Q: The target is the C-terminal B3-like DNA-binding domain of a bacterial NgoFVII-type restriction endonuclease protein.

Its sequence is: MAELTLLTANGRMHSTGGLNWGSNALNHTRPYDSYIPIHIGFIRANPGLIDRKPPVQRILYFHWDDGTVMEVLFEGDGPDGYPKQIASAHHKDILGKYLRNRLGLPLNRRIEMADLISYGRTTVTIERIDALNYNVDFSV

The starting design, a 64-residue minibinder, is: MTKEEKKLLKFAEITFEEYVEDGEQFNPDDPADRGTFKKIAELRGMTFRELKKEYRRKVKELKQ

How does it sit on the target?

A: The complexes are computer models, so every contact and binding outcome is a prediction, not a measurement. Two binder helices gather around target L26, using L8, F11, A12, T15, T36, K39 and I40. Binder E18 hydrogen-bonds to target S15 and T16, and binder E21 pairs with target R12. The connecting loop runs past target K84, which forms salt bridges with binder D30 and D33.

Q: Mutations are all in the binder, each made on the template, meaning the best design so far. What about D to F at position 22?

A: This loop aspartate touches target T8 and hydrogen-bonds to the backbone of A9. The candidate is predicted to bind far worse, with no reliable placement. The ring may be too bulky here.

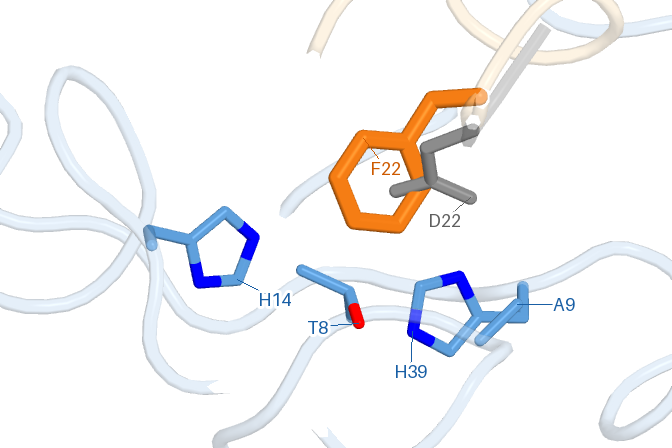
D to F at position 22, with the old side chain gray, the new one orange, and target T8, A9, H14 and H39 blue. The close-ups each come from a single predicted structure, whose polar contacts are dashed; the text goes by what most predictions agree on, which may be fewer bonds.

Q: And D to Y at position 22, with L to V at position 43?

A: D22 has those same contacts, while L43, in the second helix, grazes target L26. Predicted affinity decreases sharply, and no convincing complex emerges. Another ring at 22 is a plausible cause, though the mutations are not separated.

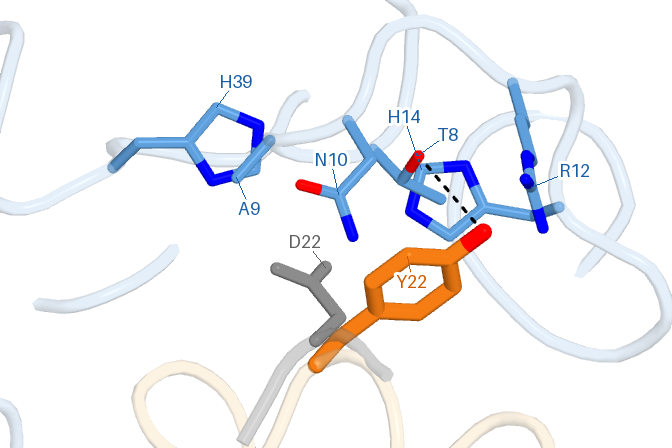
D to Y at position 22, near target T8, A9 and H39.

Q: What does F to V at position 11 do?

A: F11, in the first helix, lies against target T16, N24, A25 and L26. Predicted affinity increases, and this becomes the template. Valine touches only L26, while binder T15 trades packing against target T16 for a hydrogen bond. A smaller side chain may let the helix settle more comfortably.

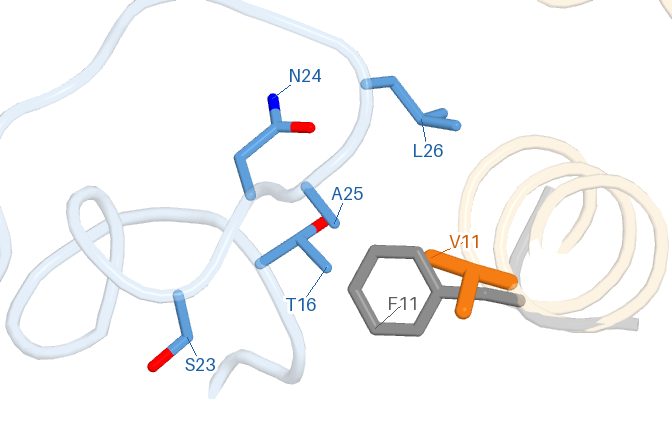
F to V at position 11, near target T16, N24, A25 and L26.

Q: How about K to R at position 39?

A: K39, in the second helix, rests against target L26. Predicted affinity is essentially unchanged, so the template stays. Arginine keeps the contact, probably through a similar aliphatic stem.

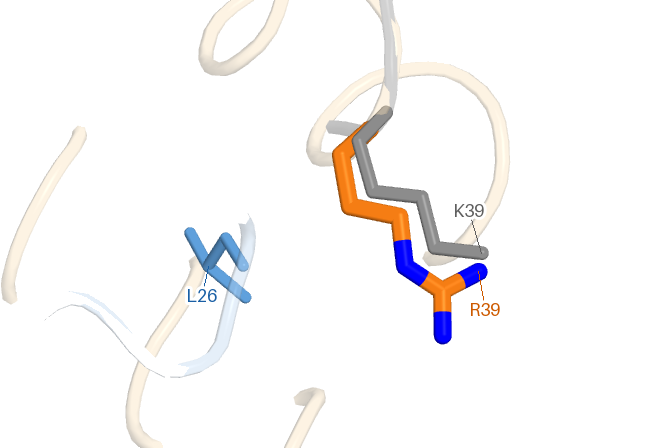
K to R at position 39, beside target L26.

Q: What about V to I at position 11, with Q to H at position 25?

A: V11 touches target L26. Q25, in the loop, hydrogen-bonds to target H39 and has backbone hydrogen bonds with K84. The candidate is predicted to bind better, and both mutations enter the template. Isoleucine keeps the L26 contact. Histidine hydrogen-bonds to target Y35 and Q85, nestles against Y35, P37 and K84, and retains a backbone bond to K84. Its polar ring may suit this patch, but neither mutation can be credited alone.

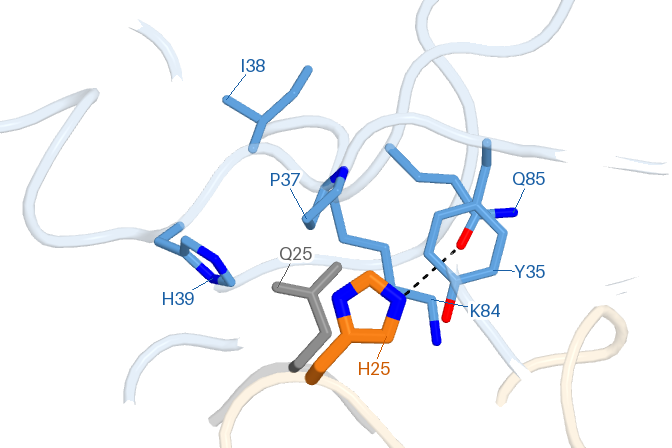
Q to H at position 25, among target Y35, P37, H39, K84 and Q85.

Q: And E to R at position 18, with D to S at position 22?

A: E18, in the first helix, contacts target H14 and hydrogen-bonds to S15 and T16; binder D22 touches target T8. Predicted affinity decreases greatly, leaving the binder's placement uncertain. Arginine probably cannot replace glutamate as a hydrogen-bond acceptor, although serine may contribute too.

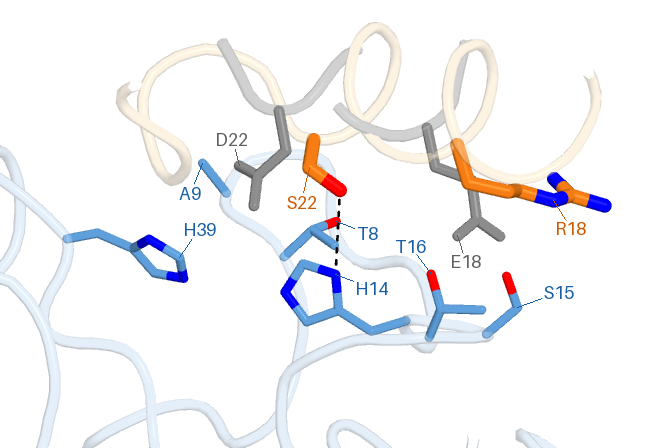
E to R at position 18 and D to S at position 22, near target T8, H14, S15 and T16.

Q: What happens with D to R at position 30?

A: This loop aspartate pairs with target K84 and hydrogen-bonds to the backbone of target D77, despite their shared negative charge. The candidate is predicted to bind far worse. Arginine only touches D77, and binder T36 loses its hydrogen bond to target N24. The K84 salt bridge apparently matters more than relieving repulsion.

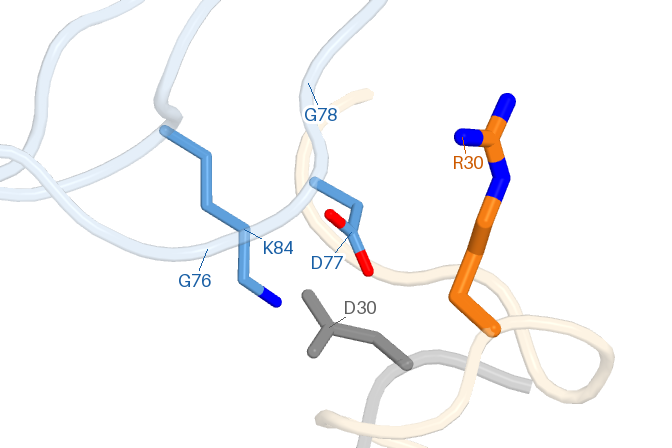
D to R at position 30, near target G76, D77 and K84.

Q: How does A to L at position 32 fare?

A: A32, in the loop, only brushes target N27. Predicted affinity increases, and leucine joins the template. It reaches target E75, G76 and Q85, likely covering surface that alanine leaves open.

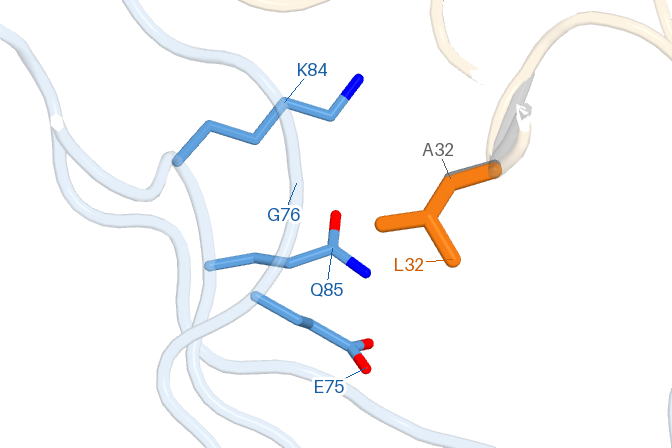
A to L at position 32, near target E75, G76 and Q85.

Q: What about N to D at position 27, with D to H at position 30?

A: Binder N27, in the loop, skims target D77 and K84; D30 contacts target G76 and D77 and pairs with K84. This candidate is predicted to bind worse. D27 finds no lasting contact. H30 hydrogen-bonds to D77 but lacks the salt bridge, and binder L32 loses target G76 and Q85. The missing charge pair may be responsible, though both mutations could matter.

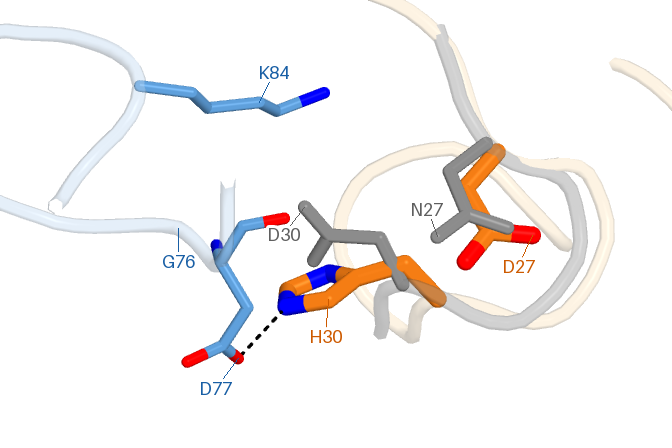
N to D at position 27 and D to H at position 30, near target G76, D77 and K84.

Q: And L to I at position 32?

A: L32 lies against target E75, G76 and Q85. Predicted affinity stays about level, and leucine remains. Isoleucine keeps E75 and Q85, suggesting that a similar aliphatic group suffices.

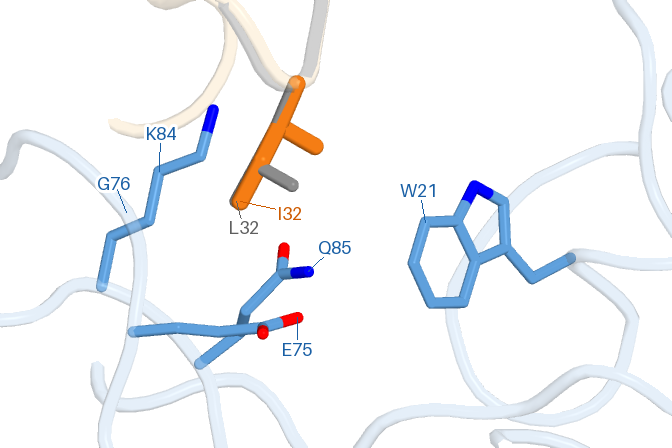
L to I at position 32, near target E75, G76 and Q85.

Q: What about L to H at position 32?

A: Leucine covers that same patch, and with this replacement predicted affinity decreases. Histidine touches and hydrogen-bonds to target E75 but loses G76 and Q85, while binder E18 loses its bond to the target T16 backbone. The new polar contact seems a poor exchange for broader packing.

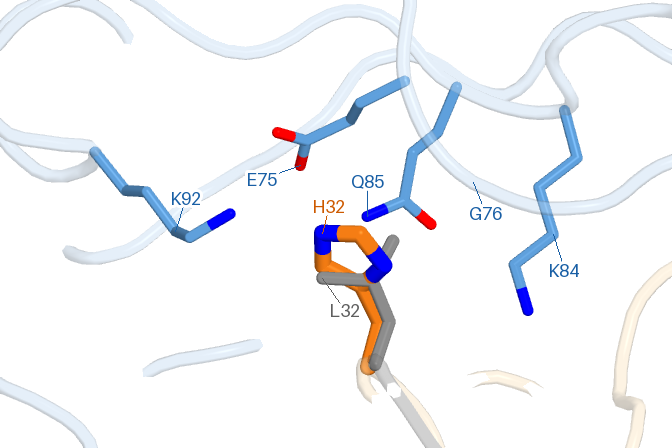
L to H at position 32, near target E75, G76 and Q85.

Q: What does F to Y at position 26 do?

A: This loop phenylalanine has only glancing contact with target Y35 and K84. The candidate is predicted to bind about equally well and is not adopted. Tyrosine hydrogen-bonds to Y35, perhaps only replacing bonds otherwise made to water.

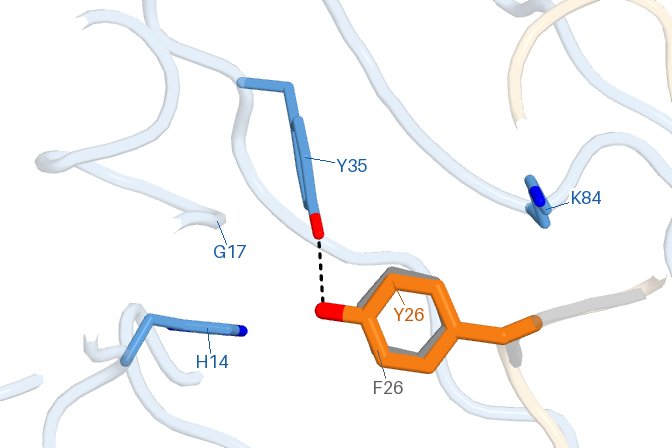
F to Y at position 26, near target Y35 and K84.

Q: How does D to R at position 30 fare with L32 in the template?

A: D30 still contacts target G76 and D77 and pairs with K84. The candidate is predicted to bind worse. Arginine forms a salt bridge with D77 instead, but binder H25 loses packing against target Y35, and binder T36 loses target N24 and L26. Switching partners seems to unsettle the wider interface.

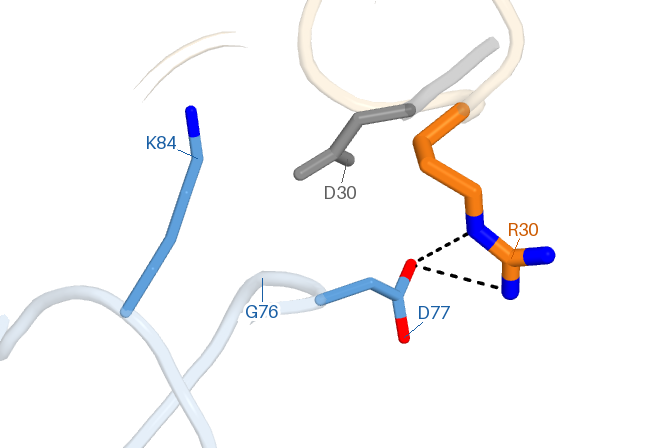
D to R at position 30, beside target G76, D77 and K84.

Q: And K to R at position 39 on this template?

A: Lysine still leans on target L26. Predicted affinity hardly moves, so lysine stays. Arginine preserves that contact, which may explain the tie, although binder E18 loses some contacts and binder E24 gains a bond to the target I40 backbone.

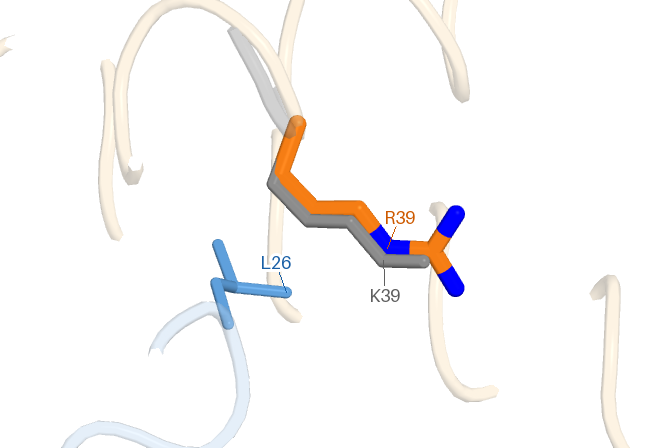
K to R at position 39, next to target L26.

Q: What about F to W at position 26, with D to F at position 33?

A: F26 grazes target Y35 and K84, while D33, in the second helix, forms a salt bridge with K84. The candidate is predicted to bind far worse, with no trustworthy arrangement. Lost charge, added bulk or both could be responsible.

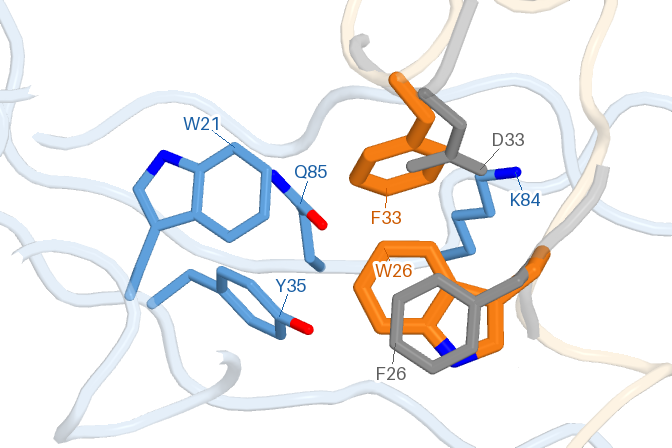
F to W at position 26 and D to F at position 33, near target W21, Y35, K84 and Q85.

Q: How about L to K at position 32?

A: Leucine contacts target E75, G76 and Q85. Predicted affinity decreases. Lysine forms a salt bridge with E75 but gives up the other contacts and approaches target K92, and binder H25 loses a bond to the target K84 backbone. Repulsion and reduced packing probably outweigh the new pair.

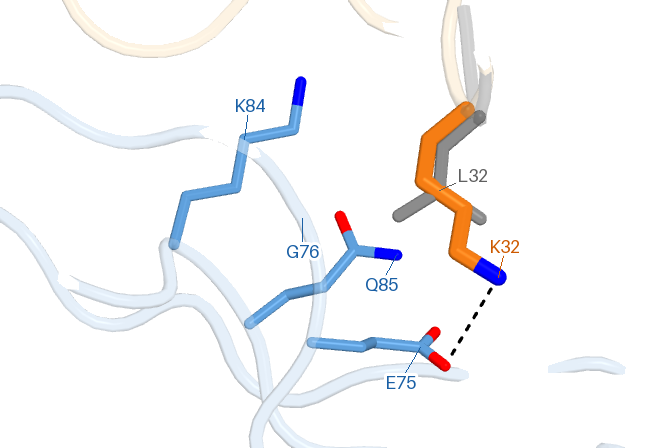
L to K at position 32, near target E75, G76 and Q85.

Q: And L to R at position 8?

A: In this template, L8 of the first helix only skims target A25 and L26. Predicted affinity is much the same, and the template stands. Arginine just brushes L26, with contacts gained and lost elsewhere, so the position looks peripheral.

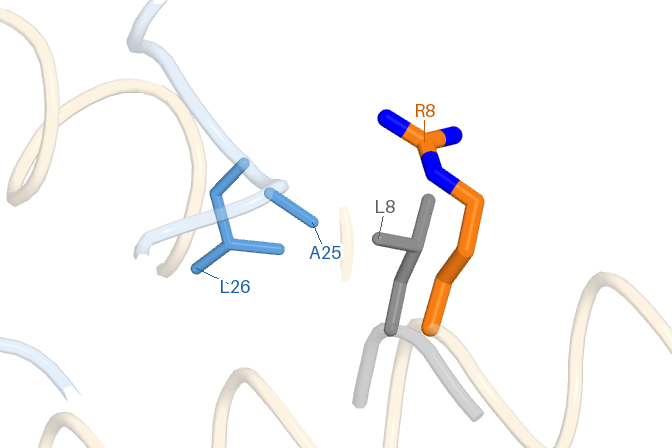
L to R at position 8, near target A25 and L26.

Q: What about H to E at position 25, with P to Y at position 31?

A: H25 engages target Y35, P37, K84 and Q85, while P31, also in the loop, lightly meets target D77. Predicted affinity decreases steeply, and the model gives no dependable binding mode. Losing histidine's ring or proline's restraint on the loop could each explain it.

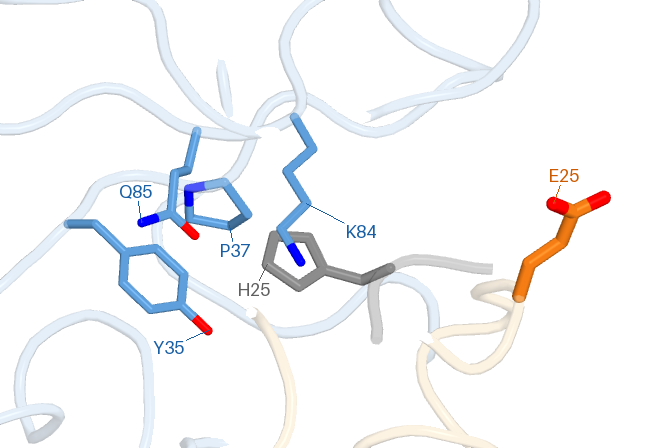
H to E at position 25, laid onto the template's pose, near target Y35, P37, K84 and Q85.

Q: Which design is best overall?

A: The one carrying F to I at position 11, Q to H at position 25 and A to L at position 32. It has a confidently modelled interface and is predicted to bind far better than the start.

Its sequence is: MTKEEKKLLKIAEITFEEYVEDGEHFNPDDPLDRGTFKKIAELRGMTFRELKKEYRRKVKELKQ

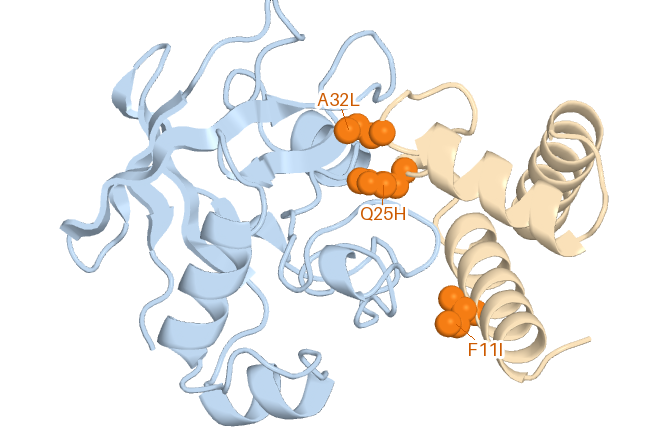
The whole final complex, with the target pale blue, the binder pale orange and side chains that differ from the start as orange spheres.

Q: What does this target want from a binder?

A: The predictions favor a nonpolar cradle for target L26, formed by an aliphatic residue rather than phenylalanine at binder position 11, along with T15, T36, I40 and lysine or arginine at 39. In the loop, they favor leucine or isoleucine at 32, against target E75 and Q85, and probably histidine at 25, against target Y35 and P37. The best design also keeps its interface acids: E18 for target S15 and T16, E21 for target R12, and D30 and D33 for target K84.

They argue against arginine at binder position 30, histidine or lysine at 32, and an aromatic ring at 22. Arginine at 18, glutamate at 25, histidine at 30 and phenylalanine at 33 are also suspect, though each appears only alongside another mutation.